# Side-chain substitutions in a nanobody against a Nocardia Nif11 domain

The target was a Nif11 domain-containing protein from Nocardia, possibly a single domain of it.

Target sequence: MNKMDEILVKIANADDPEVRFELGRQALGWNMDPIVVQKAGQFTDEEMTALIEAAESERREREYGKALREWAEKARREGGYYPKERG

Starting nanobody, numbered sequentially along the chain: QVQLQESGGGLVQAGGSLRLSCAVSGSSVIILTTDWYRQAPGKQRELVASLMNNGRTNYADSVKGRFTITRDNAKNTVYLQMNSLKPEDTAVYYCHAGIFFLSNRNDDYDYWGQGTQVTVSS

The predicted pose of the binder on its target:
């Protein structure tokens, strides 16, 4: 059973609503079809809206952090050593 | 591939209790709902209790407060606790499950058990 099938089973079997929601967010973060996630977890439309927003927010934060690391790496390559006490 | 097996039926006096069990066997499936229906002689099959996998329940008015549906996910089993039984609860009780297969996520399938007799004597 692959990891995408496994998380759907975990969602369906989670009795704790907070655990169920977190698993749904993770599944959406893996770009799983929202219709399938909603069906497996029997999330309401309101819950799905919250899940989609949470997954998008987490992805945006990761993309921003990645961009900052790439800027820093590019700056190091093009500018040499950072001008600390020496600069 | 999916099978539902009911157990726990029998003869009980009015005011008594019974617990029905429905074990679901099958691999690579998601159980969406598990329900109990009943059919008395000469009557149409009616929904008694429904349990969604998210924990939400629904009950027929005639059994509210007396019957409770629960599940044990470790055993893939759903229970119907029937308390304060009345002669009018006499029926064949059927387990029903709404399922989708992990290999075919676009379709839902309905499965029925063979039924278990509950007889409530005065």
């Amino acid at each position: 059973m692959n990891k995408m099938d496994e998380i759907l089973v975990k969602i369906a079997n989670a009795d704790d609503p907070e655990v169920r929601f977190e698993l749904g967010r993770q599944a959406l973060g893996w770009n799983m079809d929202p219709i399938v996630v909603q069906k497996a977890g029997q999330f309401t439309d309101e819950e799905m809206t919250a899940l989609i927003e949470a997954a998008e927010s987490e992805r945006r934060e990761r993309e921003y952090g990645k961009a900052l690391r790439e800027w820093a790496e590019k700056a190091r390559r093009e500018g040499g050593y950072y001008p600390k006490e020496r600069g | 591939q999916v099978q539902l097996q009911e157990s726990g039926g029998g003869l009980v006096q009015a005011g008594g209790s019974l617990r029905l069990s429905c074990a679901v066997s099958g691999s690579s499936v998601i159980i969406l709902t598990t329900d109990w229906y009943r059919q008395a002689p000469g009557k149409q099959r009616e929904l008694v209790a429904s349990l969604m996998n998210n924990g939400r329940t629904n009950y027929a008015d005639s059994v509210k407060g007396r019957f409770t549906i629960t599940r044990d996910n470790a055993k893939n089993t759903v229970y119907l606790q029937m308390n304060s039984l009345k002669p009018e609860d006499t029926a064949v009780y059927y387990c029903h499950a709404g399922i989708f297969f992990l290999s075919n996520r676009n379709d839902d399938y309905d499965y029925w058990g063979q039924g278990t007799q509950v007889t409530v004597s005065s």

Every structure and outcome below reflects how a structure prediction model saw the interface, and none came from an experiment.

## CDR1 and CDR3 along the target's helices

Trial 1 made two substitutions in the binder, I30V in CDR1 and N106Y in CDR3. I30 had rested against the target's L8, V9 and A12, while N106 only grazed target K39. Computed binding went up, and the variant became the parent sequence, the best design so far and the basis for the next trial. V30 kept L8 and V9 but gave up A12. Y106 lay against target D33 and V36 and hydrogen-bonded to D33. Tyrosine's ring and hydroxyl plausibly suited this mix of nonpolar and acidic surface, although neither substitution could be credited alone.

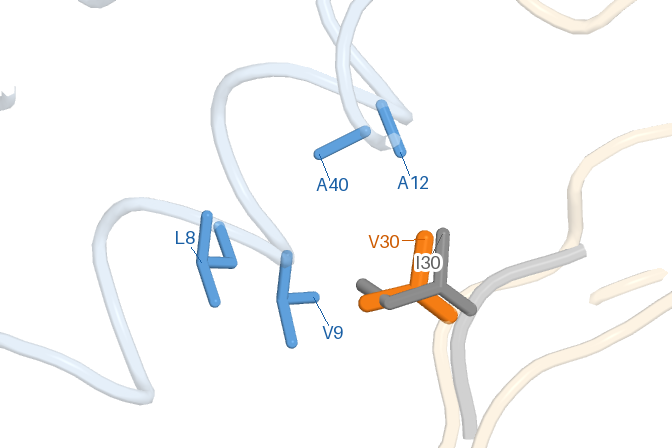
I30V beside target L8, V9, A12 and A40, with the old side chain gray, the new one orange and target residues blue. In every panel, a dashed line is a polar contact in that particular model; the description keeps to bonds found in a majority of the models.

Trial 2 introduced F100L in CDR3, where the phenyl ring had covered target K39 and A40. The calculation strongly disfavored it. L100 reached only K39. The binder also lost hydrogen bonds from R71 to the backbone of target A12 and from the R105 backbone to K39, along with the salt bridge between its D108 and K39. Hydrophobicity alone was apparently insufficient here, and the broad ring may have steadied the surrounding contacts.

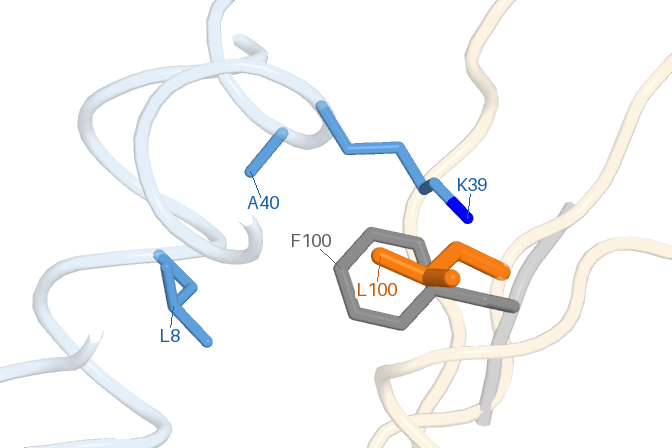
F100L with target L8, K39 and A40.

Trial 3 combined N54L in CDR2 with F100V. N54 had leaned on target Q42 and hydrogen-bonded with it, including to its backbone, and F100 had lain over K39 and A40. The result was a much poorer predicted binder, which the model could not place with confidence. Leucine has no side-chain hydrogen bonding, and valine offers even less surface than the leucine already tried at 100. Either loss could have mattered.

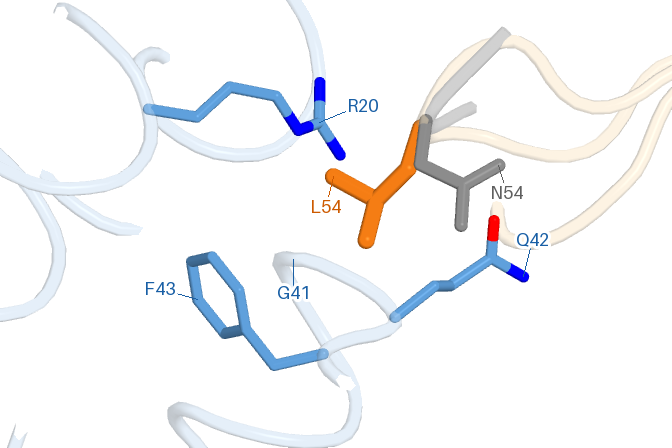
N54L laid onto the parent's pose, with target R20, G41, Q42 and F43.

Trial 4 tested R105K in CDR3. The arginine had formed a salt bridge with target D5, touched L8 and V36, and hydrogen-bonded to K39 through its own backbone. This substitution was predicted to boost binding and was carried forward. Lysine preserved all those interactions, while binder N73 gained a hydrogen bond to target D15 and binder L102 reached target M1. The slimmer cation may have let neighboring residues settle, but its own unchanged contacts did not explain the gain.

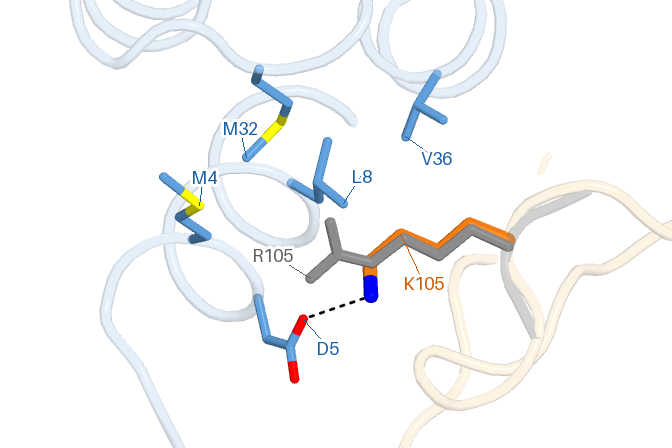
R105K among target M4, D5, L8, M32 and V36.

## CDR2 and the base of CDR3

Trial 5 made N53S in CDR2. The asparagine had sat against target A12 and Q42, with its side chain hydrogen-bonded to R20 and the A40 backbone, and its own backbone bonded to R20 and Q42. Computed binding fell steeply. S53 retained only the contact with A12. Binder L32 and N54 lost backbone hydrogen bonds to Q42, and binder L102 left M1. Serine was probably too short to replace an amide that could both donate and accept hydrogen bonds across this gap.

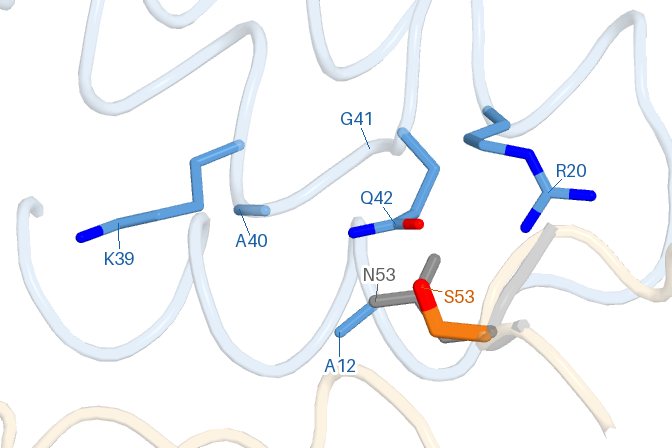
N53S with target A12, R20, K39, A40, G41 and Q42.

Trial 6 placed I99L in CDR3, at a residue that had made no consistent contact with the target. The calculation favored the variant, which became the parent sequence. L99 also stayed clear of the target, yet binder V30 now touched target A40, and binder D108 nestled against K39. Moving the side chain's branch point may have adjusted how the loops sat, so any benefit was presumably indirect.

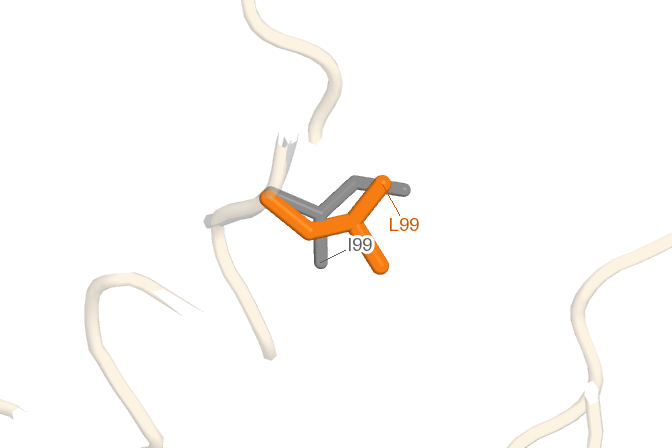
I99L, with no target residue near enough to be drawn.

## CDR1 and CDR2 around target Q42

Trial 7 paired L32Y in CDR1 with N53S. L32 had pressed against target K39 and hydrogen-bonded through its backbone to Q42, and N53 had linked A12, R20, A40 and Q42. Together they were predicted to diminish binding sharply, and no reliable binding arrangement emerged. N53S had already been costly alone, so this trial said little about the tyrosine.

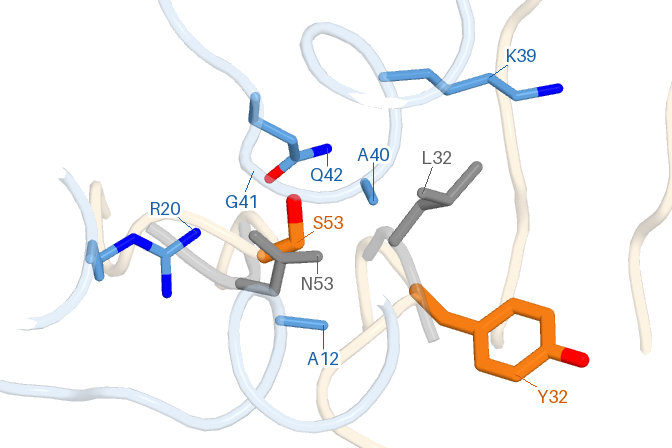
N53S and L32Y laid onto the parent's pose, with target A12, R20, K39, A40, G41 and Q42.

Trial 8 changed two CDR1 residues, V30F and T33S. V30 had fitted against target L8, V9 and A40, whereas T33 had only brushed Q42. This was a far poorer predicted binder, and its placement on the target was uncertain. A phenyl ring may have been too bulky for a spot that had accommodated valine and isoleucine, although an effect of T33S on loop shape could not be excluded.

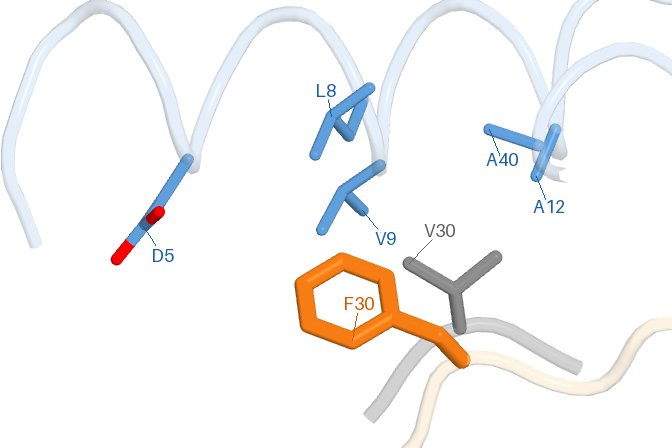
V30F laid onto the parent's pose, near target D5, L8, V9, A12 and A40.

Trial 9 returned to N53S alone, now in the parent sequence carrying L99, where N53 still engaged target A12, R20, A40 and Q42. Computed binding again went down by a wide margin. The binder docked differently, and S53 had no lasting partner on the target. Binder V30 lost A40, L32 lost its backbone bond to Q42, and D108 no longer lay against K39. The repeat supported the inference that this asparagine helped fix the binder's position.

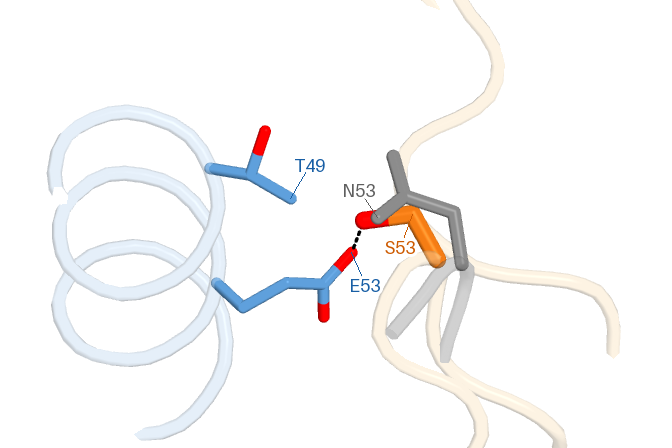
N53S with the old binder laid onto the new pose, near target T49 and E53.

Trial 10 isolated L32Y, replacing the leucine that touched target K39 and made a backbone bond to Q42. The substitution was heavily disfavored by the calculation, which found no convincing way to seat the binder. A longer, rigid ring may have crowded this spot and kept the binder's backbone from approaching Q42.

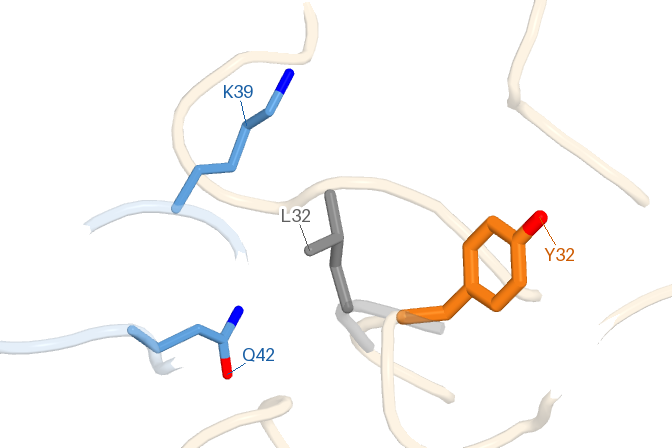
L32Y laid onto the parent's pose, beside target K39 and Q42.

Trial 11 made M52S in CDR2, where methionine had lain against target Q42. It was predicted to diminish binding greatly. The binder moved on the target, S52 scarcely reached Q42, and both L32 and N53 of the binder lost their backbone hydrogen bonds to that glutamine. The long methionine side chain had probably braced Q42 where those backbone groups could engage it.

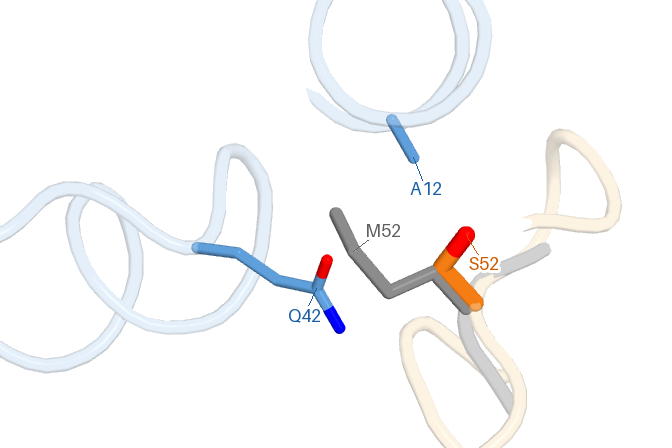
M52S with the old binder laid onto the new pose, near target A12 and Q42.

Trial 12 brought L32Y and M52S together. Both original residues had contacted target Q42, and L32 had also touched K39. Computed binding dropped far below that of the parent sequence, with no trustworthy model of the complex. Each substitution had been damaging alone, and nothing suggested that shrinking one side chain compensated for enlarging the other.

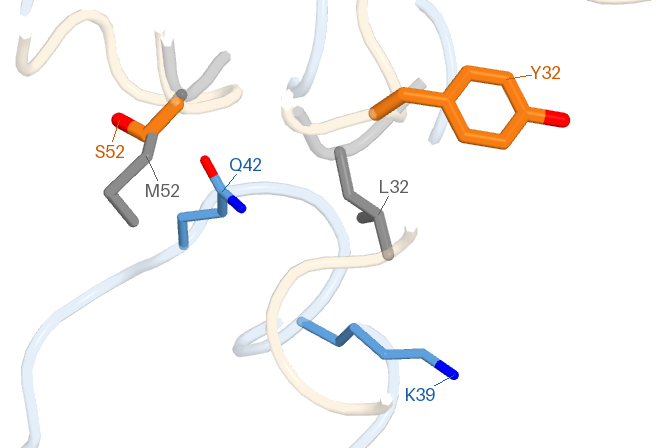
L32Y and M52S laid onto the parent's pose, with target K39 and Q42.

## The helical face and the flanking loops

Trial 13 introduced V30M and Y106M. V30 had met target L8, V9 and A40, and Y106 had covered D33 and V36 while hydrogen-bonding to D33. The calculation strongly disfavored the pair and left the binder's position unresolved. Methionine may have been too long at 30, and at 106 it lacked tyrosine's ring and hydroxyl. The two effects could not be separated.

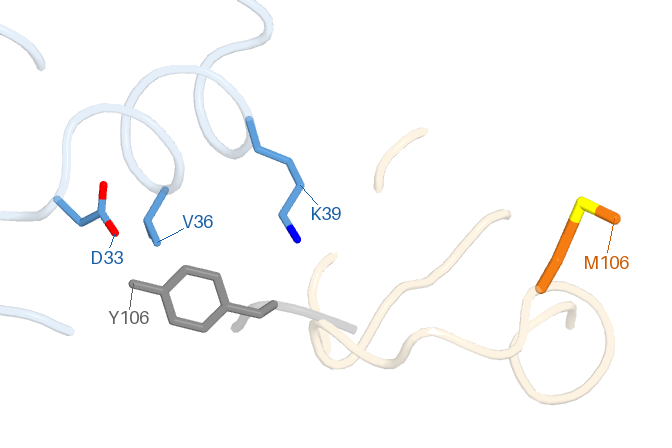
Y106M laid onto the parent's pose, with target D33, V36 and K39.

Trial 14 combined N54G with D108I in CDR3. N54 had touched target Q42 and hydrogen-bonded to its backbone, while D108 had rested on target K39 and formed a salt bridge with it. The variant was a poorer predicted binder. G54 only skimmed R20 and G41, and I108 touched K39 without pairing with its charge.

Elsewhere, binder N53 reached target G41, F100 reached L8, and R56 bonded to the Q42 backbone. Against this, binder V30 lost V9, and L32 and N53 lost backbone bonds to Q42 and R20, respectively. The new contacts apparently did not repay the lost polar ones, though either substitution could have been responsible.

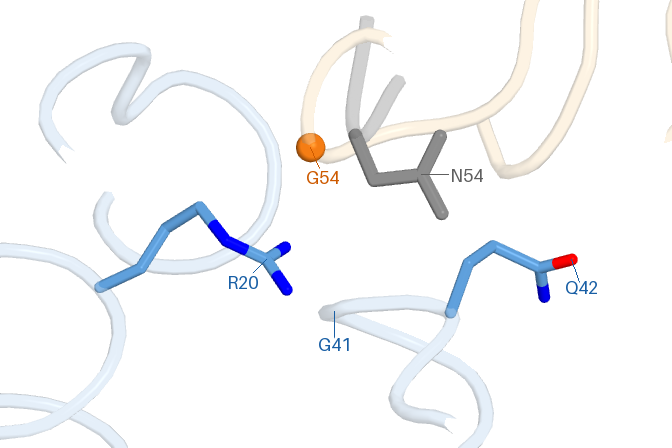
N54G near target R20, G41 and Q42.

Trial 15 tested V30K alone, at the valine that sat against target L8, V9 and A40. A large fall in computed binding followed, and the model could not settle on a bound arrangement. Lysine would have brought both extra length and a charge into a nonpolar patch. Together with the phenylalanine and methionine variants, this suggested that the position suited a compact aliphatic side chain.

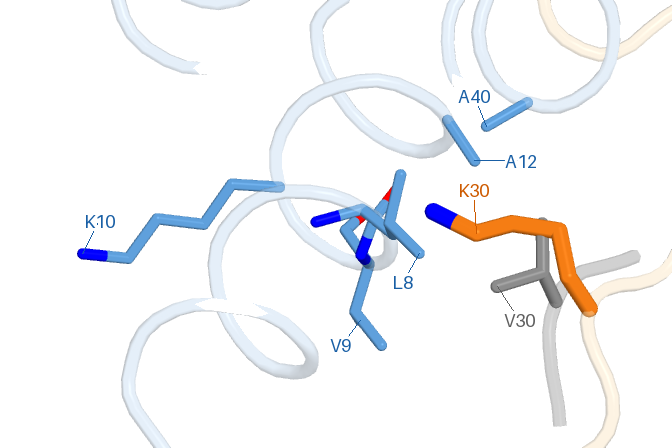
V30K laid onto the parent's pose, among target L8, V9, K10, A12 and A40.

Trial 16 made K105P and Y106D. K105 had paired with target D5, touched L8 and V36, and bonded through its backbone to K39, while Y106 had engaged D33 and V36. These substitutions were predicted to diminish binding. P105 kept V36 and the backbone bond but lost D5 and L8, and D106 made only glancing contact with K39. Binder V30 also lost V9, and D108 lay less closely against K39. Removing a cation near D5 and adding an acid near D33 plausibly both hurt, but neither was tested alone.

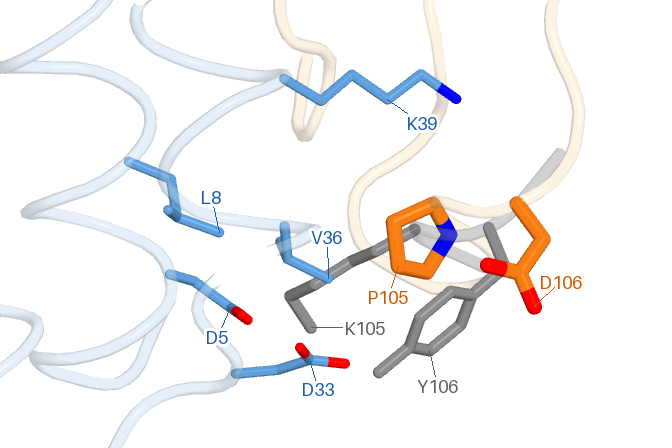
K105P and Y106D with target D5, L8, D33, V36 and K39.

## The resulting interface

The best design overall came from trial 6 and carried I30V, I99L, R105K and N106Y. It was a far better predicted binder than the starting nanobody, and its interface was modelled with confidence.

Final sequence: QVQLQESGGGLVQAGGSLRLSCAVSGSSVVILTTDWYRQAPGKQRELVASLMNNGRTNYADSVKGRFTITRDNAKNTVYLQMNSLKPEDTAVYYCHAGLFFLSNKYDDYDYWGQGTQVTVSS

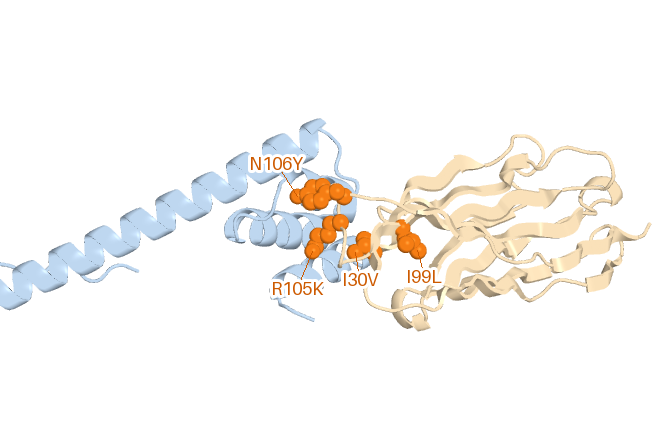
The whole final complex, with the target pale blue, the binder pale orange and the side chains that differ from the start as orange spheres.

## What this target wants from a binder

Around target R20, A40 and Q42, the predictions favored a closely fitted hydrogen-bond network. The binder's N53 amide was central, supported by a long M52 and a moderately sized L32. N54 also bonded to Q42, though its value was never isolated. In the framework, binder R71 paired with target D15 despite lying near the like-charged R20, and N73 bonded to the N13 backbone. Neither was varied.

On the helical face, the predictions favored a compact nonpolar residue at binder position 30 against target L8, V9 and A40, and an aromatic ring at 100 over K39 and A40. Binder L102, also untested, covered M1, D5 and L8. Lysine was preferred to arginine at 105, opposite target D5, and leucine to isoleucine at 99, away from the target. Binder Y106 against D33 and V36, and D108 against K39, were chemically well matched, but the evidence for them came only from paired substitutions.

The changes to avoid, according to the calculations, were serine at binder position 52 or 53, tyrosine at 32, a smaller aliphatic residue at 100, and lysine or probably any bulky side chain at 30. The favored variants all kept the contacts around Q42 and the salt bridges to target D5 and K39, while adjusting the fit nearby.